The starting design is an antibody Fv that sits across the helices and loops of a SAM domain-containing protein from Selaginella moellendorffii, using both its heavy chain (HC) and light chain (LC). All structures and binding outcomes here come from computation, not measurement.

Target: MQTLEEYLGNGVLAGSSKIFTTNGYDDVHSLKSMTKNDMKSLGLTKQQQNALELRAFLDGHGLFEYADALEATRKTLAELRRGSSSVLSTRYGMKKGHASRFMEQESPLGDPKFTAGGCYLFNFTCLCNP

Starting design: VH: EVKLQESGAELVKPGASVKLSCKASGYTFTSYFMDWVKQRPGQGLEWIGNIYPYRGAANYNEKFKNKATLTVDTSSSTAYMQLSSLTSDDSAVYYCARVGASYSSGSSNLYVFWGQGTSVTVSS VL: DIVMTQSQKFMSTSVGDRVSITCKASQNVRKYLSWYQQKPGKSPKPLIYWASNRHTGVPDRFTGSRSGTDFTLTISNVQSEDLADYFCEQDDGDVLTFGAGTKLELK

Folding the sequences together gives this model.
Amino acid sequence: MQTLEEYLGNGVLAGSSKIFTTNGYDDVHSLKSMTKNDMKSLGLTKQQQNALELRAFLDGHGLFEYADALEATRKTLAELRRGSSSVLSTRYGMKKGHASRFMEQESPLGDPKFTAGGCYLFNFTCLCNP
Amino acid sequence: EVKLQESGAELVKPGASVKLSCKASGYTFTSYFMDWVKQRPGQGLEWIGNIYPYRGAANYNEKFKNKATLTVDTSSSTAYMQLSSLTSDDSAVYYCARVGASYSSGSSNLYVFWGQGTSVTVSS
Amino acid sequence: DIVMTQSQKFMSTSVGDRVSITCKASQNVRKYLSWYQQKPGKSPKPLIYWASNRHTGVPDRFTGSRSGTDFTLTISNVQSEDLADYFCEQDDGDVLTFGAGTKLELK
Repeated sequence: MQTLEEYLGNGVLAGSSKIFTTNGYDDVHSLKSMTKNDMKSLGLTKQQQNALELRAFLDGHGLFEYADALEATRKTLAELRRGSSSVLSTRYGMKKGHASRFMEQESPLGDPKFTAGGCYLFNFTCLCNP
Repeated sequence: EVKLQESGAELVKPGASVKLSCKASGYTFTSYFMDWVKQRPGQGLEWIGNIYPYRGAANYNEKFKNKATLTVDTSSSTAYMQLSSLTSDDSAVYYCARVGASYSSGSSNLYVFWGQGTSVTVSS
Repeated sequence: DIVMTQSQKFMSTSVGDRVSITCKASQNVRKYLSWYQQKPGKSPKPLIYWASNRHTGVPDRFTGSRSGTDFTLTISNVQSEDLADYFCEQDDGDVLTFGAGTKLELK
């Protein structure tokens, strides 16, 4: 079982579990349910919001082993996914099959969608990153 | 204040090995890739590879895969690079650095830092 | 590997002038280009990240711009302390690669 501290990792979210638990986000499932408005209301920085988005995506695709390393690139989830999959393996140490999975846009329903204004669906969650 | 303090200059014989160090301070050492870069006289900079200190996992430019070995000691916040089977082509200044793109974010957007460089001279 | 070409190795200028240093990528690197200043015997100092963003503490006379794969560092109102090597670096390919540098000299 992944603890909240293990999920928050060793980057910009390290040591911030209390702000989440104090507000009822006391397990990984609850933490992953936060909206962008929820994150803003907690006073999270843009970097922290981007880190949460990245970690939720990686966890939902069975790629969480890469969470700290990919956060360390200082690129957002969107920025990483607009790049080359070969960069993920050669620069950031992702196995090739994992890099391919990271770059796929298919949801569990097989129909990834983007909307105008930079939002897209991921695991039934609209991810907006203007 | 972020600092990357590299070890002192090295004079070495061909065929030997050398281990360079880079001590980091002023930031969470395990949270960022550490890169190593070679600079030869006449302005050729070459990326050797990087290491992610939390996992100790290194990634190499194929050109240096059989020349350099990157390691870390997280308890001392120190990155190391060992260069093996030295030749005159290995004579250069070697930098440790946090390089590459950074977040487009507020006042804490200072993610690019370079060590002062370590000169390695391989005697003929 | 992505080749970063700085076609001019040397540029002569005068204090108060405007100078432009170019860097061309052999393929699209998107915005992921940085500019560095390096003085003799010193390590590189970061100037610009993501093509056009100044690092903290860099004077606003330094500006970066991009047109496709062509990148430009412009120094307006050149000062004597701006005499240095300037090189670009891309962070979008499998291997980080650097331009060979342009040395800015006073006339």

Numbering runs sequentially along each chain. The HC loops cover target N10 and the stretch from D68 to K75, the LC loops reach target E79, R82 and S86, and both chains meet around target R91. Each trial alters the baseline, the best design so far, and is carried forward only if it ranks higher.

## Trial 1: LC 32

LC Y32 grazes target K75 and E79. What does removing its hydroxyl with Y32→F do?

Result: The design ranks about the same, so the baseline stays. F32 rests against both residues, and LC R30 gains a hydrogen bond to the target E79 backbone. The hydroxyl appears dispensable.

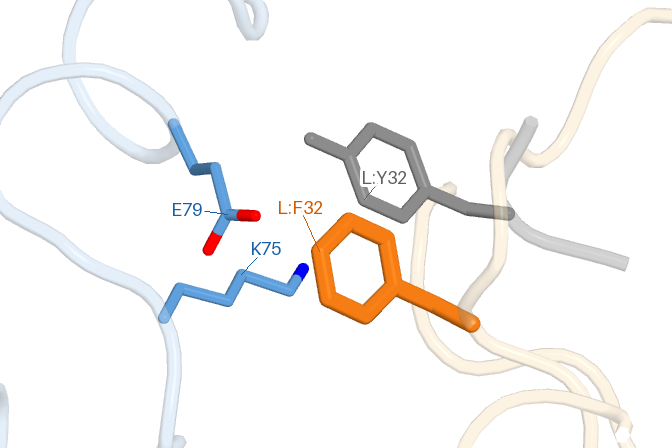
LC Y32→F beside target K75 and E79, with the old side chain gray, the new one orange and target residues blue. These views use one predicted model apiece and draw its polar contacts as dashes; some don't hold up in repeat predictions, and the text doesn't count them.

## Trial 2: HC 52, LC 32 and 93

HC Y52 lies against target D68, A69 and A72 and hydrogen-bonds to the D68 backbone. LC Y32 grazes target K75 and E79, and the LC G93 backbone bonds to target R91. How does HC Y52→K + LC Y32→N + LC G93→A fare?

Result: It ranks far worse. No reliable pose emerges, and the three effects cannot be separated.

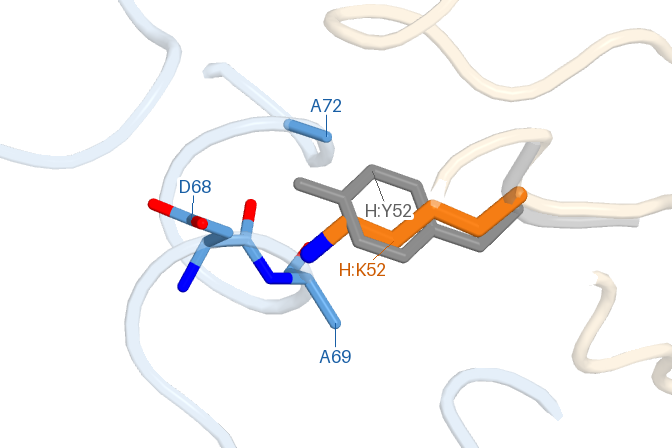
HC Y52→K, overlaid on the earlier pose, with target D68, A69 and A72.

## Trial 3: LC 93

LC G93, in CDR-L3, hydrogen-bonds to target R91 through its backbone. What happens with G93→S alone?

Result: The mutation is predicted to impair binding severely, and the complex has no dependable pose. The loop may need a backbone shape that favors glycine, or have little room for a side chain.

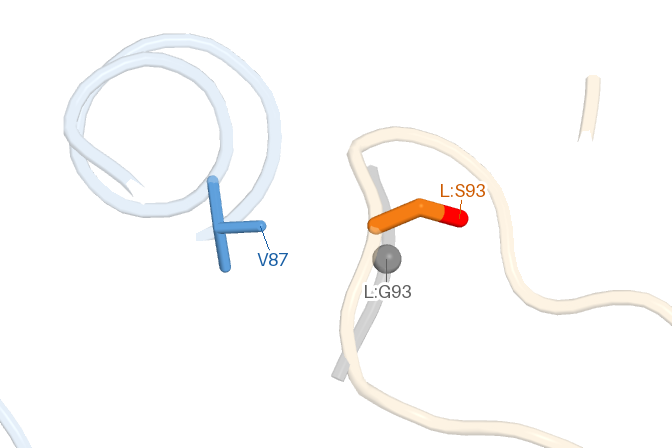
LC G93→S beside target V87.

## Trial 4: HC 31

HC S31, in CDR-H1, hydrogen-bonds to the backbone of target N10. How does S31→N compare?

Result: It is expected to enhance affinity and joins the baseline. N31 bonds through its own backbone to target R74, so asparagine may help by settling the loop in a better position.

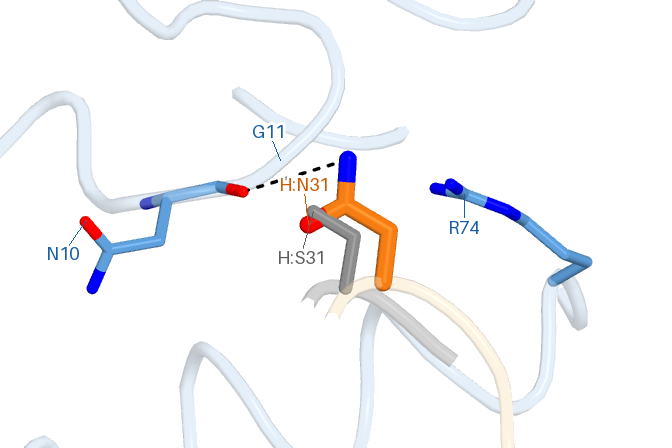
HC S31→N with target N10, G11 and R74.

## Trial 5: HC 106

HC G106, in CDR-H3, has no consistent target contact. What comes of G106→Y?

Result: The ranking is essentially unchanged, and the baseline keeps glycine. The new ring leans on target K46, a contact that seems to bring no net benefit.

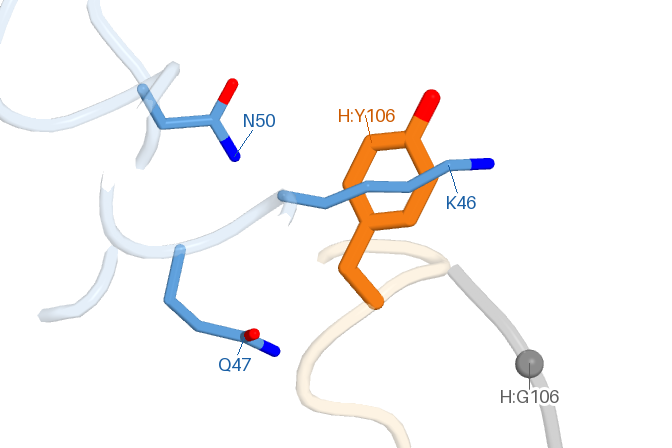
HC G106→Y with target K46, Q47 and N50, the old binder overlaid on the new pose.

## Trial 6: HC 100 and 105

HC G100 brushes target T73, and HC S105 brushes target K46. What is the effect of G100→H + S105→H?

Result: The pair ranks lower. H100 only skims target T73, R91 and Y92, H105 finds no lasting partner, and LC R30 loses its bond to the target R82 backbone. The added bulk may disturb the fit while offering little in return.

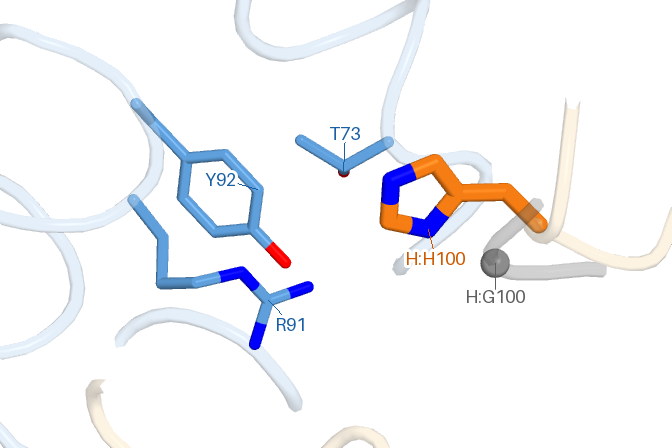
HC G100→H with target T73, R91 and Y92, the old binder overlaid on the new pose.

## Trial 7: HC 54, 106 and 108

HC Y54 rests on target N10 and hydrogen-bonds to it, while HC G106 and S108 lack stable contacts. How does Y54→W + G106→Y + S108→G fare?

Result: This set is predicted to improve binding and enters the baseline. W54 stays against target N10 without the hydrogen bond, Y106 grazes target R74, K75 and E79, and G108 brushes that same K75. Since G106→Y alone makes little difference, the broader ring at 54 or a more pliable CDR-H3 may contribute, but neither is isolated.

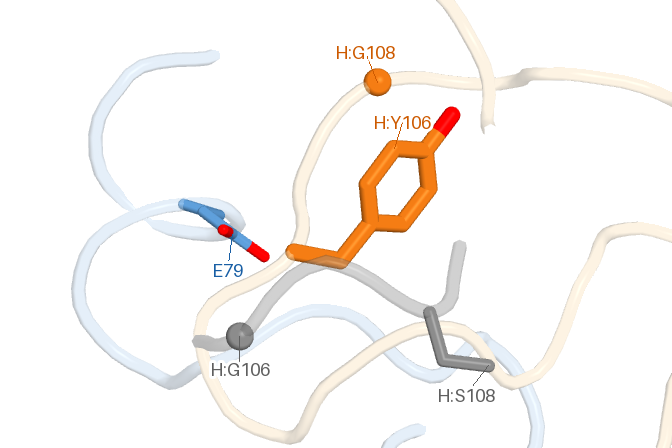
HC G106→Y + S108→G with target E79, the old binder overlaid on the new pose.

## Trial 8: HC 59 and 108, LC 93

HC N59 bonds to the backbones of target R91 and G93 and lies against target R91 and Y92. HC G108 brushes target K75, and LC G93 now only skims target V87 and R91. What follows from HC N59→D + HC G108→R + LC G93→D?

Result: The variant ranks far lower and cannot be placed reliably. Aspartate lacks asparagine's hydrogen-bond donor, and arginine might repel target K75, though losing LC G93 could be enough by itself.

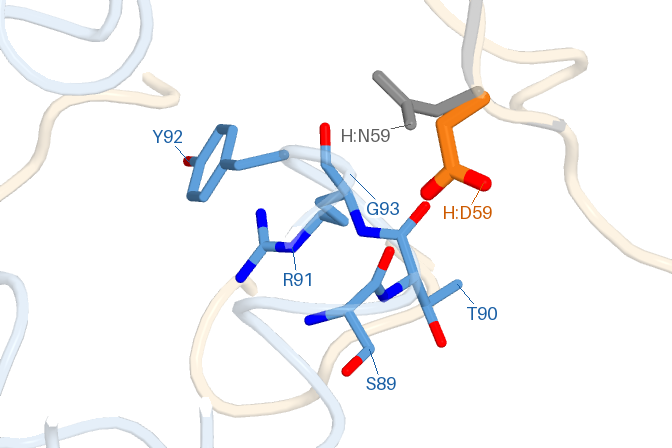
HC N59→D, overlaid on the earlier pose, with target S89 through G93.

## Trial 9: HC 33

HC F33 nestles against target A69, A72, T73 and Y92. What does F33→M do?

Result: It is expected to reduce affinity sharply. M33 keeps target A72 and T73 and forms a backbone-to-backbone bond with A72, but no longer presses against A69 or Y92. A flexible chain probably covers this patch less well than a flat ring.

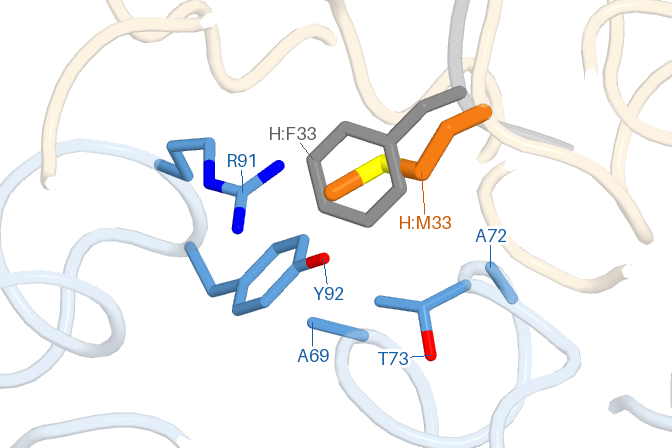
HC F33→M with target A69, A72, T73, R91 and Y92.

## Trial 10: HC 31 and 55

The HC N31 backbone bonds to target R74, while HC R55 has no regular partner. How does N31→R + R55→H compare?

Result: It ranks far worse, with no trustworthy pose. A long, positive side chain near target R74 is a plausible cause, but R55→H may share the responsibility.

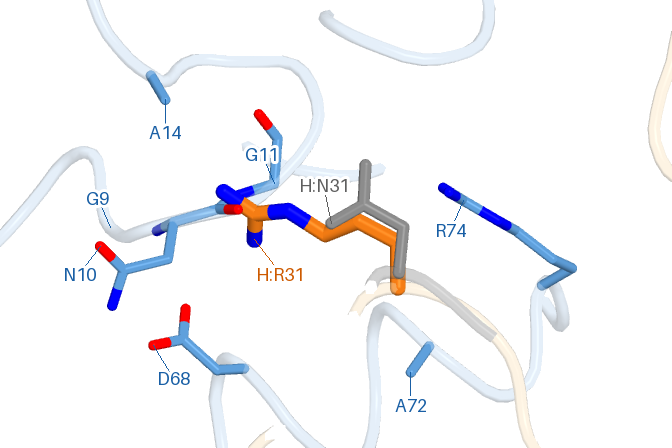
HC N31→R, overlaid on the earlier pose, with target residues including N10, D68, A72 and R74.

## Trial 11: HC 52

HC Y52 covers target D68, A69 and A72 and bonds to the D68 backbone. What happens with Y52→L?

Result: Leucine is predicted to impair binding greatly. It keeps both alanine contacts but loses the packing and hydrogen bond with target D68, suggesting that hydrophobicity alone is not enough here.

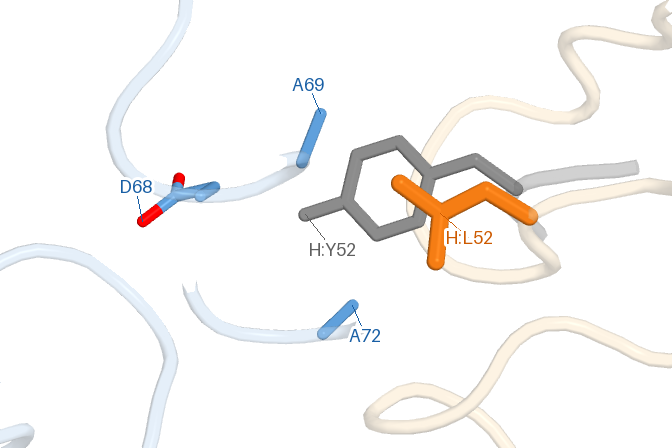
HC Y52→L with target D68, A69 and A72.

## Trial 12: HC 31, LC 52 and 93

HC N31 bonds to target R74, LC S52 has no persistent contact, and LC G93 skims target V87 and R91. What does HC N31→S + LC S52→T + LC G93→S bring?

Result: The design ranks much lower, and its pose shifts. S31 touches and hydrogen-bonds to target D68, T52 remains unengaged, the S93 backbone bonds to target R91, and LC D94 gains a bond to the target V87 backbone. These contacts do not explain the drop, but earlier single mutations point to the loss of G93 and N31.

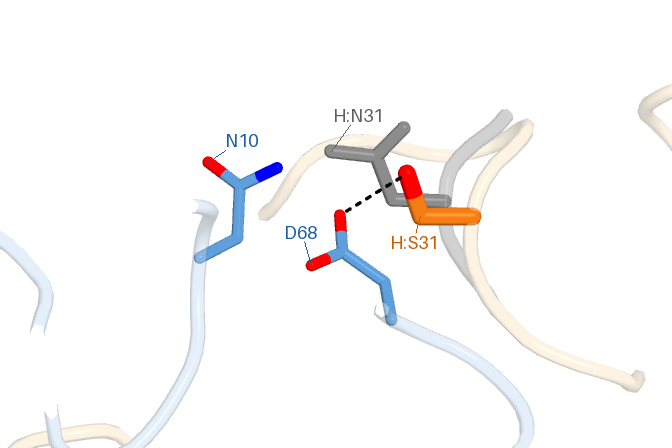
HC N31→S with target N10 and D68, the old binder overlaid on the new pose.

## Trial 13: HC 33, LC 93

HC F33 sits against target A69, A72, T73 and Y92, and LC G93 lightly meets target V87 and R91. How does HC F33→Q + LC G93→E fare?

Result: The pair is expected to reduce affinity greatly, and no pose is convincing. A polar amide probably suits the largely nonpolar patch poorly, and the glycine is again replaced.

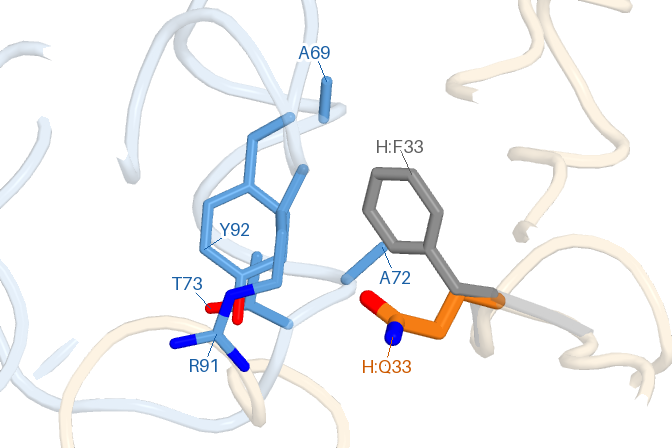
HC F33→Q, overlaid on the earlier pose, with target A69, A72, T73, R91 and Y92.

## Trial 14: HC 50

HC N50 hydrogen-bonds to the backbone of target R91. What is the effect of N50→D?

Result: This ranks far worse and leaves the pose uncertain. Aspartate has nearly the same shape but cannot donate a hydrogen bond to a backbone carbonyl, and its charge may be costly to bury.

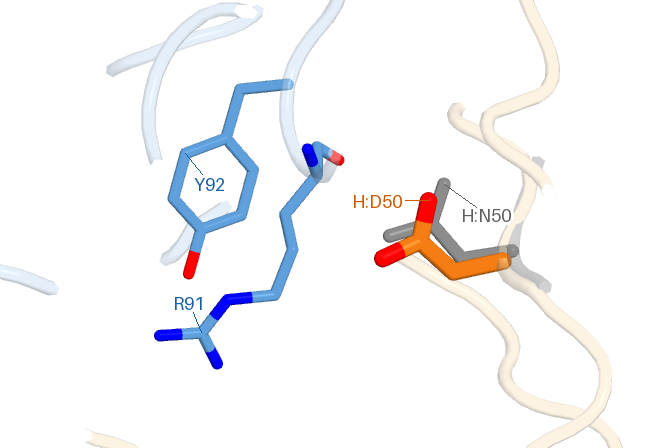
HC N50→D, overlaid on the earlier pose, with target R91 and Y92.

## Trial 15: HC 52

HC Y52 spans target D68, A69 and A72, bonding to the D68 backbone. How does a different ring, Y52→H, compare?

Result: Histidine ranks far lower. Only the packing against target A69 remains, so the smaller ring probably lacks the reach to span the site and make the bond.

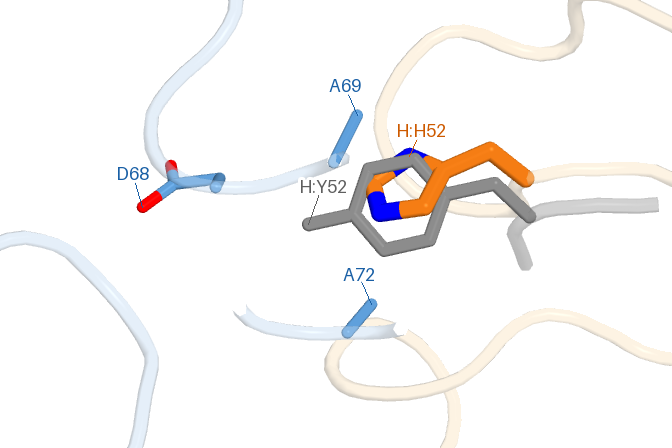
HC Y52→H with target D68, A69 and A72.

## Trial 16: HC 52 and 106

HC Y52 holds target D68, A69 and A72, while HC Y106 grazes target R74, K75 and E79. What comes of Y52→E + Y106→T?

Result: The combination is predicted to impair binding severely, with no credible pose. Glutamate removes the ring and may repel target D68. The part played by T106 is unknown.

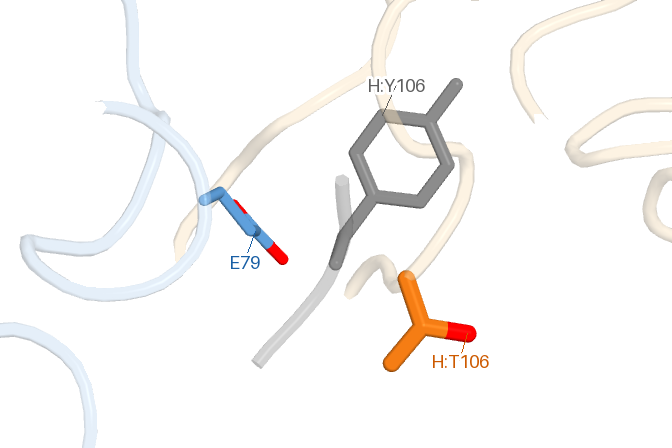
HC Y106→T, overlaid on the earlier pose, with target E79.

## Trial 17: LC 92 and 94

LC D92 brushes target V87, while LC D94 lies against target S86 and T90 and hydrogen-bonds to S86. What does D92→Y + D94→G do?

Result: The pair ranks higher and becomes the baseline. Y92 lies over target G83 and S84, with its backbone bonding to S84, and the G94 backbone bonds to target S86 and R91. Elsewhere, HC N31 gains a bond to the target N10 backbone and HC Y103 meets target Q47, while LC D91 loses a backbone bond to target R91. Together, the ring and glycine may let CDR-L3 fit more closely.

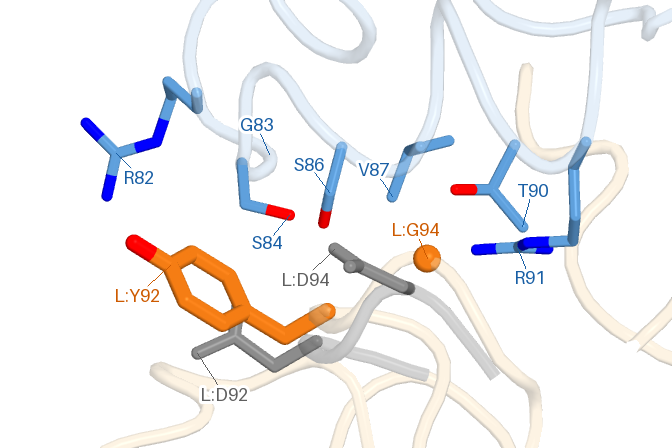
LC D92→Y + D94→G with target R82, G83, S84, S86, V87, T90 and R91.

## What does this target want from a binder?

The best design overall comes from trial 17 and ranks far better than the start. It carries HC S31→N + Y54→W + G106→Y + S108→G and LC D92→Y + D94→G.

Final design: VH: EVKLQESGAELVKPGASVKLSCKASGYTFTNYFMDWVKQRPGQGLEWIGNIYPWRGAANYNEKFKNKATLTVDTSSSTAYMQLSSLTSDDSAVYYCARVGASYSSYSGNLYVFWGQGTSVTVSS VL: DIVMTQSQKFMSTSVGDRVSITCKASQNVRKYLSWYQQKPGKSPKPLIYWASNRHTGVPDRFTGSRSGTDFTLTISNVQSEDLADYFCEQDYGGVLTFGAGTKLELK

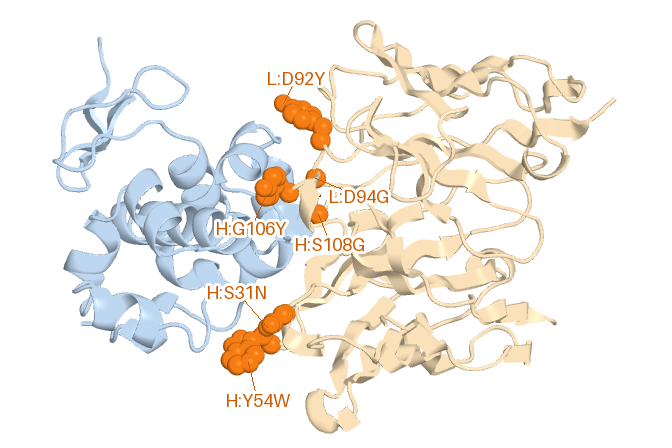
The final complex, with the target pale blue, the binder pale orange and side chains that differ from the start as orange spheres.

The predictions favor aromatic rings over target A69 and A72: phenylalanine at HC 33, which also reaches target Y92, and tyrosine at HC 52, which also bonds to the target D68 backbone. Around target R91, they favor a neutral hydrogen-bond donor at HC N50, and probably at HC N59. HC W47 and LC L96 flank that arginine, and LC D91 forms salt bridges with it and with target K75.

In the surrounding loops, they favor asparagine at HC 31 and glycine at LC 93. HC W54, Y106 and G108 are supported as a group, as are LC Y92 and G94. Both groups pair aromatic rings with a glycine whose backbone bonds to the target in the final model, HC G108 doing so with target R74.

The predictions argue against smaller or nonaromatic replacements at HC 33 and 52, an acid at HC 50, and a side chain at LC 93. On weaker evidence, they also disfavor arginine at HC 31 and paired histidines at HC 100 and 105.